The target is a bacterial plasmid stabilization protein.

Target sequence: MTYQLQFTDIALANLKKYPVKDQSLILGKTEQLADQPLQKSNVKRLVDFDVSYRLRAGNYRIFFERDDTLKIIDIIDILPRDRAYQRNR

Starting antibody Fv, numbered sequentially along each chain: VH: EVQLVESGGDLVKPGGSLKLSCAASGFTFSDYDMSWVRQTPDKRLEWVATIFFLGARTYYPDTVKGRFTISRDNAKNTLYLQMSSLKSEDTAMYYCTRLGSGKGTSSYNFGYWGQGTSVTVSS VL: NIMMTQSPSSLAVSAGEKVTMNCKSSQSLFYKFRGKDYLAWYQQKPGQSPKLLIYWASTRESGVPDRFTGSGSGTDFTLTISSVQTEDLAVYYCHQVLQIPPNTFGGGTKLEIK

A model of the two together, with the target as the first chain:
Amino acid sequence: MTYQLQFTDIALANLKKYPVKDQSLILGKTEQLADQPLQKSNVKRLVDFDVSYRLRAGNYRIFFERDDTLKIIDIIDILPRDRAYQRNR
Amino acid sequence: EVQLVESGGDLVKPGGSLKLSCAASGFTFSDYDMSWVRQTPDKRLEWVATIFFLGARTYYPDTVKGRFTISRDNAKNTLYLQMSSLKSEDTAMYYCTRLGSGKGTSSYNFGYWGQGTSVTVSS
Amino acid sequence: NIMMTQSPSSLAVSAGEKVTMNCKSSQSLFYKFRGKDYLAWYQQKPGQSPKLLIYWASTRESGVPDRFTGSGSGTDFTLTISSVQTEDLAVYYCHQVLQIPPNTFGGGTKLEIK
């Protein structure tokens, strides 16, 4: 089952800062997630965050929401692994 | 200034094929999702296709899925619509659109439109 | 699919008058993760391409005059022109972008100026 994939302006702005190779990896992972939105691999449900889910993509963490009624994967932010902890605070 | 210029509209017979082009300028083309929207003779607006800014993901309504293919060449700043198995109900003015509004790209609205190219499907 | 219904189909008013036109969706357009109603209004003047006026139900696009006001939420939306000008002669379309595919337009409201 395939969900609609969309990105916030913040997620897009952060993505454009990363090397082109990493942009391709990240975009490929988000497309895979939209095609298999209920996958558990590389996905973690977050507790006490302002975003419900995190997808691992190499050295990056992709923060997203999933709406199963509207069938949307909404990419909220994309951060390097070492900065993902700072978002939690 | 943002400019979108469509071309390739023509008179074709049912079952025929046609490829539309949209030349884009005045913005960084590879940063934006793009769409085709058509306006039928009764003035109704209908979304036709969307393509993501890096070209990997496309969306179509059921009315054209399997018959139309949206594509882009970011090096040439050009959007395309390949139409096949054309029907009389495909008769319309076809507009190239850039998604986004003045607050960024994530609004998913049709912020800029070309002047359109006319397609007539008639025997 | 989310159906969009506009009313009236046409109306005629004198310059300076207030105009209200309505748009109704078959499903709520409110998206909880962004806190926005994903409803837009477009203006198409005779012989021209459509132009975005309002998005997120009530946010004016850059360069759109203050006399254009979008309001409403959920399934019921309104475009108001507080003092109609002669250049406002156009067809006005509402548009939902919450669900793709397909995003969908209303049938339009034609505004004429006497």

Every structure and outcome here is computed, and no binding has been measured.

## Heavy 53 and light 98

What happens when the starting design receives heavy F53Y + light L98H? The candidate ranks lower. In CDR-H2, heavy Phe53 lies against the target's helical Leu12 and Leu27. Tyrosine keeps Leu27 but trades Leu12 for Lys16 and a hydrogen bond to Gln23. In CDR-L3, histidine touches target Leu70 as leucine did.

Heavy Arg57 gains contact with target Glu31, but heavy Asp31 loses its salt bridge to Lys16, and heavy Tyr59 its hydrogen bond to the Leu5 backbone. Added polarity may suit these leucine-lined sites poorly, though neither substitution can be blamed alone.

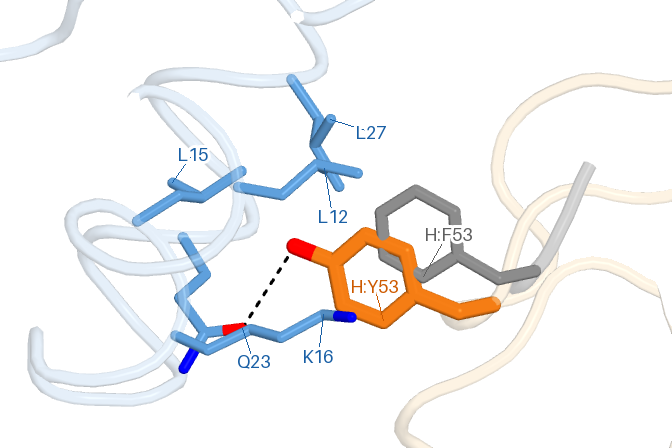
Heavy F53Y near target Leu12, Lys16, Gln23 and Leu27, with the old side chain gray, the new one orange and target residues blue. Each close-up shows one of several predicted models, with close polar atoms joined by dashes; the text counts only contacts that most of the models share.

## Light 34

How does light R34E, a charge reversal in CDR-L1, fare? Predicted affinity falls sharply. Light Arg34 rests against target Thr8 and forms a salt bridge with Asp74. With glutamate, the complex cannot be modelled reliably, so there are no new contacts to read. Plausibly, an attraction to Asp74 has become a repulsion.

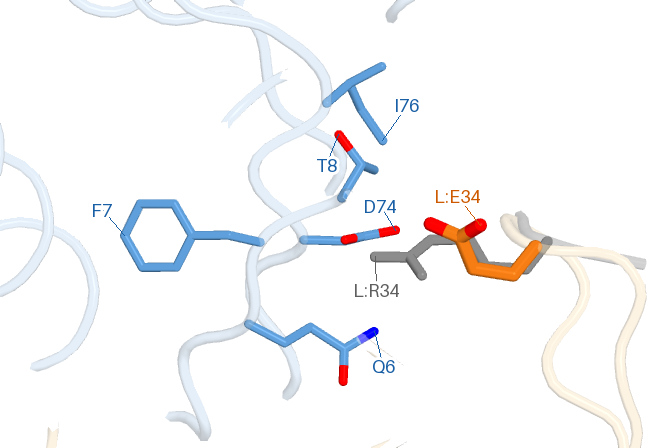
Light R34E with target Gln6, Phe7, Thr8, Asp74 and Ile76.

## Light 101

What does light P101N do in CDR-L3? It is predicted to be helpful. The proline has no consistent contact with the target, and asparagine only grazes Gln4. Its neighbors gain more: the backbone of light Leu98 now hydrogen-bonds to target Gln4, and light Ile100 settles against that residue. Removing proline's ring may free the loop to fit the target's strand. This candidate becomes the template, the design on which further substitutions are made.

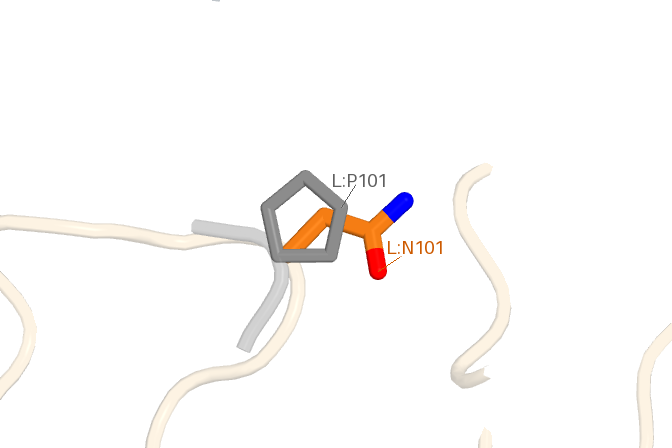
Light P101N, with no target residue near enough to draw.

## Heavy 52

Does a hydroxyl added by heavy F52Y change anything? The candidate ranks about level with the template, which stays. Heavy Phe52, in CDR-H2, only brushes target Leu5 here. Tyrosine hydrogen-bonds to the Leu5 backbone and contacts Phe7. Why brings this no gain? Perhaps the new bond merely repays the cost of drawing polar groups out of water.

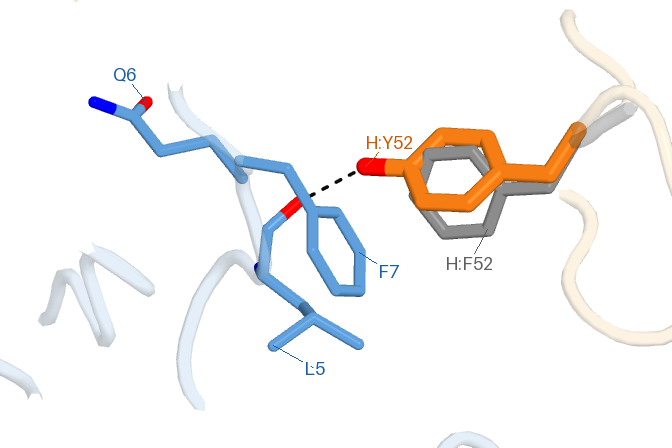
Heavy F52Y beside target Leu5, Gln6 and Phe7.

## Heavy 57 and light 34

What follows from heavy R57Y + light R34Y? The candidate is predicted to bind far worse and is set aside. Heavy Arg57, in CDR-H2, lies along target Glu31, hydrogen-bonds to its backbone and forms a salt bridge with Asp35. Light Arg34 pairs with target Asp74. Tyrosine can donate a hydrogen bond but has no positive charge to offer either acidic site. No trustworthy arrangement of the complex emerges, and the damage cannot be divided between the substitutions.

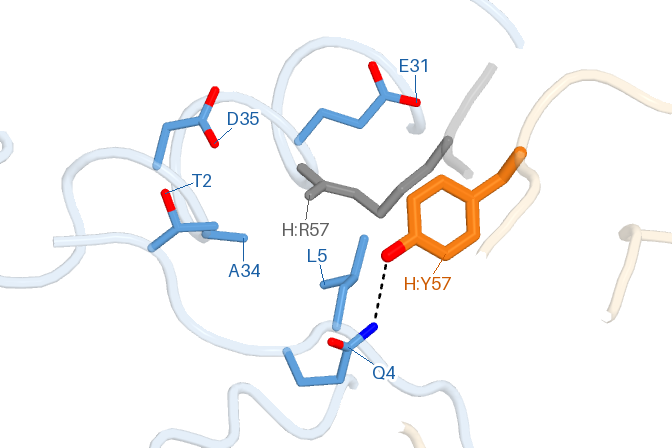
Heavy R57Y with target Leu5, Glu31, Ala34 and Asp35.

## Heavy 103

Does heavy K103R matter in CDR-H3? It is predicted to be harmless, with no benefit, and the template keeps lysine. Both side chains are positive, and both make only glancing contact with target Asp9. A conservative exchange at the rim apparently has little to alter.

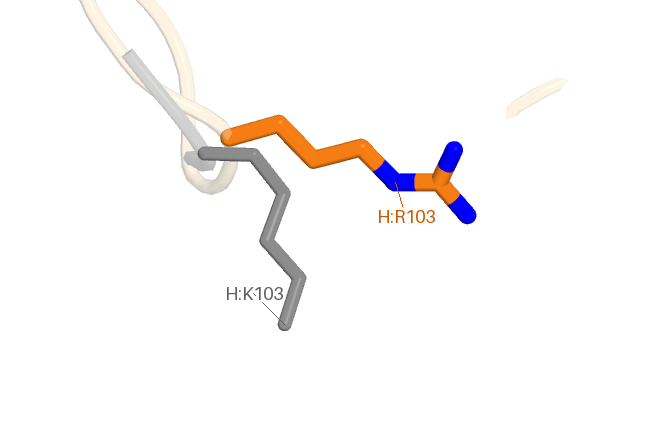
Heavy K103R, with no target residue within drawing range.

## Light 99

Where does light Q99L leave the design? Predicted affinity rises, and the candidate becomes the template. In CDR-L3, glutamine only skims target Gln4, whereas leucine meets Leu70, the target loop residue already touched by light Tyr31 and Leu98. Trading a little-used polar group for a hydrocarbon probably enlarges this small hydrophobic cluster.

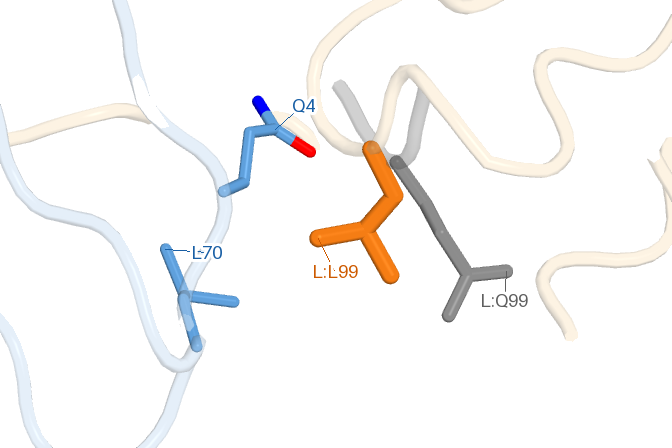
Light Q99L near target Gln4 and Leu70.

## Light 98

And what of light L98M, next door? It is expected to hurt badly, so leucine stays. Methionine still reaches target Leu70, but the position's backbone hydrogen bond to Gln4 disappears, as does the contact between light Leu99 and Leu70. Both side chains are hydrophobic, which suggests that shape matters: branched leucine may brace the loop in a way that flexible methionine cannot.

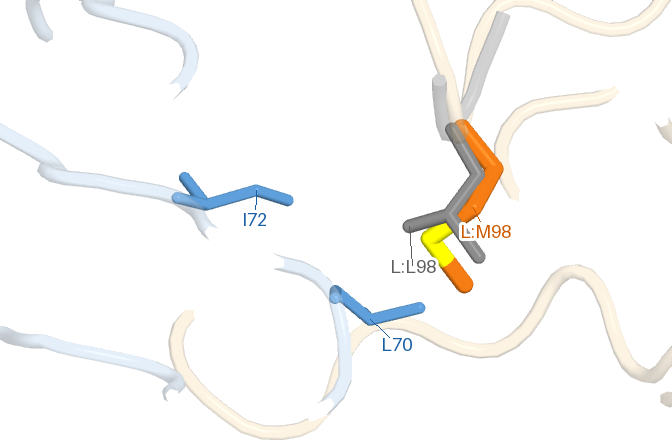
Light L98M beside target Leu70 and Ile72.

## Light 34 again

What if the substitution is light R34M, long but uncharged? The candidate ranks far lower and is dropped. Arginine's contact with target Thr8 and its salt bridge to Asp74 vanish, and methionine finds no lasting partner. The backbone of heavy Ser106 also loses its hydrogen bond to target Asp9.

Since methionine carries no negative charge, repulsion cannot be the whole story at this position. The results with glutamate, tyrosine and methionine all fit a need for arginine's pairing with Asp74.

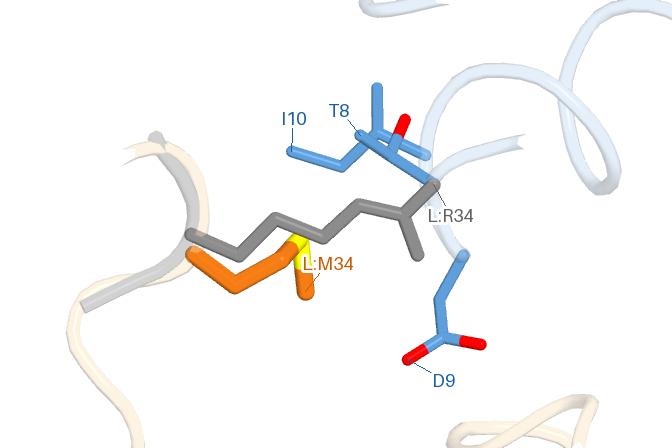
Light R34M near target Thr8, Asp9 and Ile10, with the old binder overlaid on the new pose.

## Light 31

How does a positive charge fare elsewhere in CDR-L1, with light Y31K? Predicted affinity falls steeply, and the template is unchanged. Light Tyr31 spreads across target Leu70, Ile72 and Asp74 and hydrogen-bonds to Asp74. Lysine forms a salt bridge with Asp74 and a hydrogen bond to Gln6, but abandons both hydrophobic residues. Light Phe33 also loses target Asp67, and light Leu98 its backbone bond to Gln4. A salt bridge seems a poor exchange for the ring's broad packing.

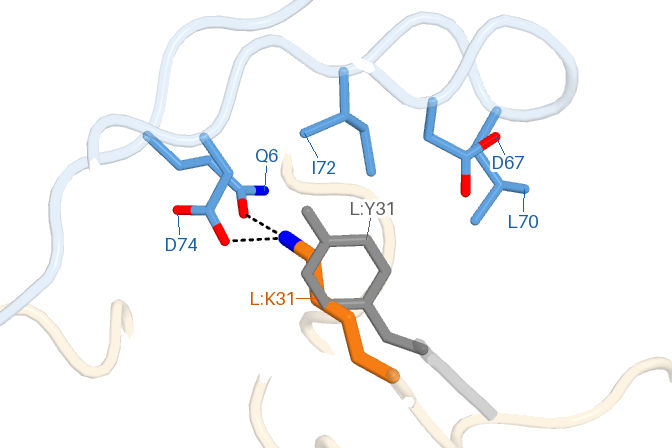
Light Y31K among target Gln6, Asp67, Leu70, Ile72 and Asp74.

## Heavy 104 and 105

What comes of heavy G104N + T105R in CDR-H3? The pair is expected to help and is carried into the template. Asparagine, like the glycine before it, scarcely reaches target Asp9. Arginine preserves threonine's backbone hydrogen bond to Asp9 and adds contact with Leu12, while heavy Phe53 regains a contact with target Leu27. Arginine's long stem may help cover the hydrophobic helix face, but asparagine could also shape the loop, so the credit remains shared.

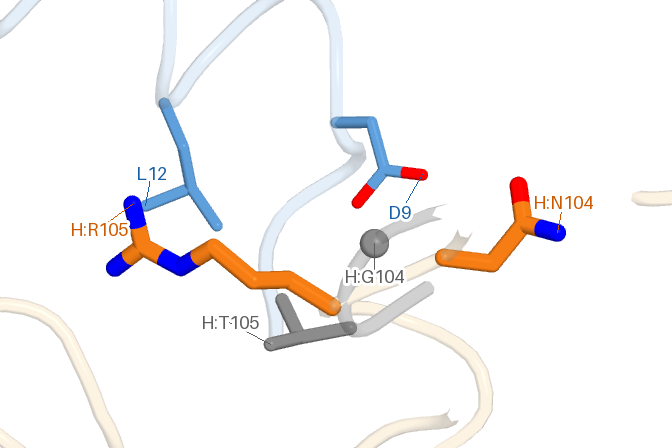
Heavy G104N + T105R beside target Asp9 and Leu12.

## Heavy 53 and light 31

What is the effect of heavy F53L + light Y31F? The combination is predicted to be very harmful and is not kept. Heavy Phe53 touches target Leu12 and Leu27, while the smaller leucine holds no regular contact. At light 31, phenylalanine retains Leu70, Ile72 and Asp74 and adds Asp67, but has no hydroxyl to bond with Asp74. Lost reach in one chain and a lost hydrogen bond in the other could each contribute, and this candidate cannot separate them.

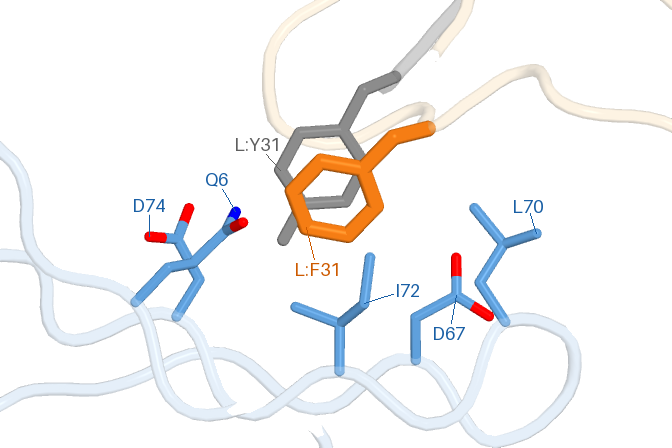
Light Y31F with target Gln6, Asp67, Leu70, Ile72 and Asp74.

## Light 33

Does light F33Y shift the ranking? It is predicted to be neutral, and phenylalanine remains. In the template, this CDR-L1 ring leans on target Glu65. Tyrosine touches both Glu65 and Asp67 but makes no hydrogen bond. Its hydroxyl may simply remain in water beside these acidic residues.

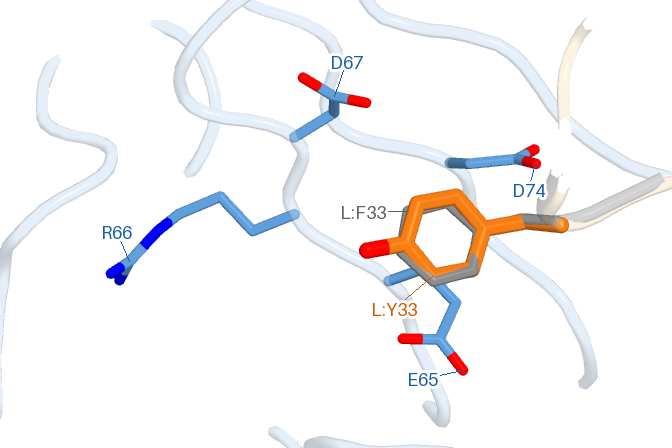
Light F33Y near target Glu65, Arg66, Asp67 and Asp74.

## Light 33 again

What about a larger ring, with light F33W? Predicted affinity holds about steady, and so does the template. Tryptophan keeps the contact with target Glu65 and both touches and hydrogen-bonds to Asp67. The site appears to accept different aromatic rings without rewarding extra contact, perhaps because water already satisfies these carboxylates well.

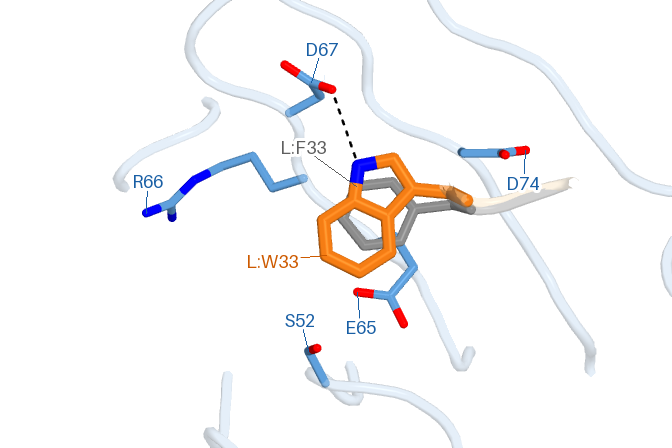
Light F33W near target Ser52, Glu65, Arg66, Asp67 and Asp74.

## Heavy 56

How does heavy A56F play out in CDR-H2? The candidate is predicted to bind better and becomes the template. Alanine merely grazes target Glu31, while phenylalanine reaches Leu5, Phe7 and Leu27, a hydrophobic patch spanning strand and helix.

The neighbors adjust. Heavy Phe52 gains target Phe7, and heavy Arg57 exchanges its hydrogen bond to the Glu31 backbone for one to the Tyr3 backbone, adding a salt bridge with Glu31. Heavy Leu54 loses target Leu27, and light Leu99 loses Leu70. Covering the patch with a large ring probably outweighs those losses.

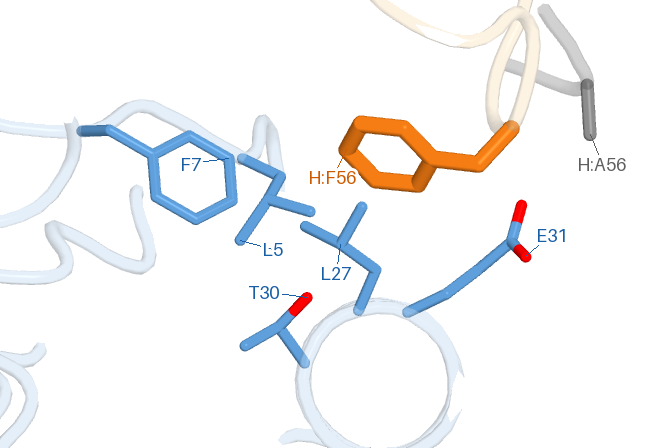
Heavy A56F among target Leu5, Phe7, Leu27, Thr30 and Glu31.

## Light 35

Does light G35N make a difference in CDR-L1? The candidate ranks about the same, and glycine stays. Neither residue makes sustained contact with the target, and the loop seems to tolerate the added side chain.

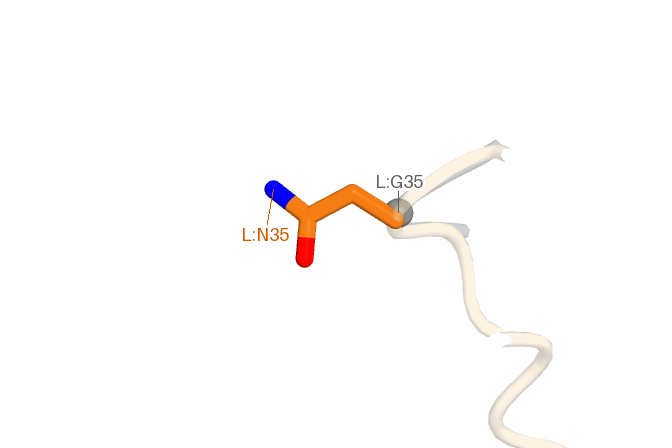
Light G35N, with no target residue close enough to show.

## What the target wants

The best design carries heavy A56F + G104N + T105R and light Q99L + P101N. It ranks far higher than the start, and its interface is modelled with confidence.

Final sequence: VH: EVQLVESGGDLVKPGGSLKLSCAASGFTFSDYDMSWVRQTPDKRLEWVATIFFLGFRTYYPDTVKGRFTISRDNAKNTLYLQMSSLKSEDTAMYYCTRLGSGKNRSSYNFGYWGQGTSVTVSS VL: NIMMTQSPSSLAVSAGEKVTMNCKSSQSLFYKFRGKDYLAWYQQKPGQSPKLLIYWASTRESGVPDRFTGSGSGTDFTLTISSVQTEDLAVYYCHQVLLINPNTFGGGTKLEIK

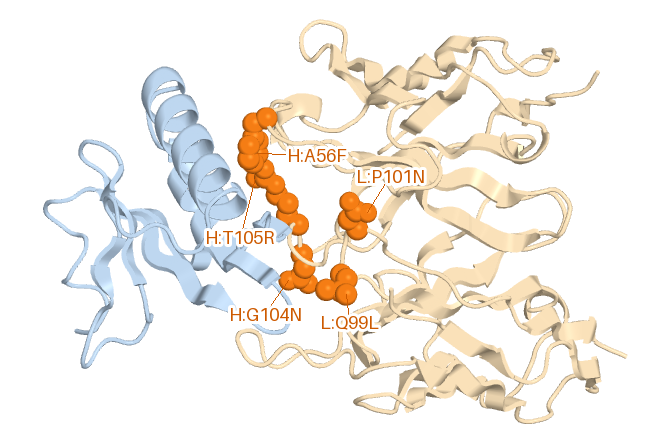
The whole final complex, with the target pale blue, the binder pale orange and side chains that differ from the start as orange spheres.

The predictions favor aromatic cover for the target's Leu5, Phe7, Leu12, Leu15 and Leu27, supplied by phenylalanines at heavy 52, 53 and 56. Tyrosine serves equally at heavy 52. Around target Leu70, Ile72 and Asp74, they favor tyrosine at light 31, leucine at light 98 and arginine at light 34. Leucine at light 99 and asparagine at light 101 are also favored, although neither has a firm contact in the final model.

Polar partners complete that model. Heavy Arg57 pairs with target Glu31 and Asp35, and heavy Asp31 with Lys16. Heavy Arg105 and Ser106 hold target Asp9, heavy Tyr59 and Tyr108 bond to the backbone of the target's strand, and the CDR-L3 backbone engages Gln4.

The predictions warn most clearly against replacing light Arg34, putting lysine at light 31 or putting methionine at light 98. Replacements of heavy Phe53 and Arg57 also look risky, though they appear only in pairs. The substitutions tried at heavy 103 and light 33 and 35 make little difference, so an added contact alone is no reason to expect tighter binding.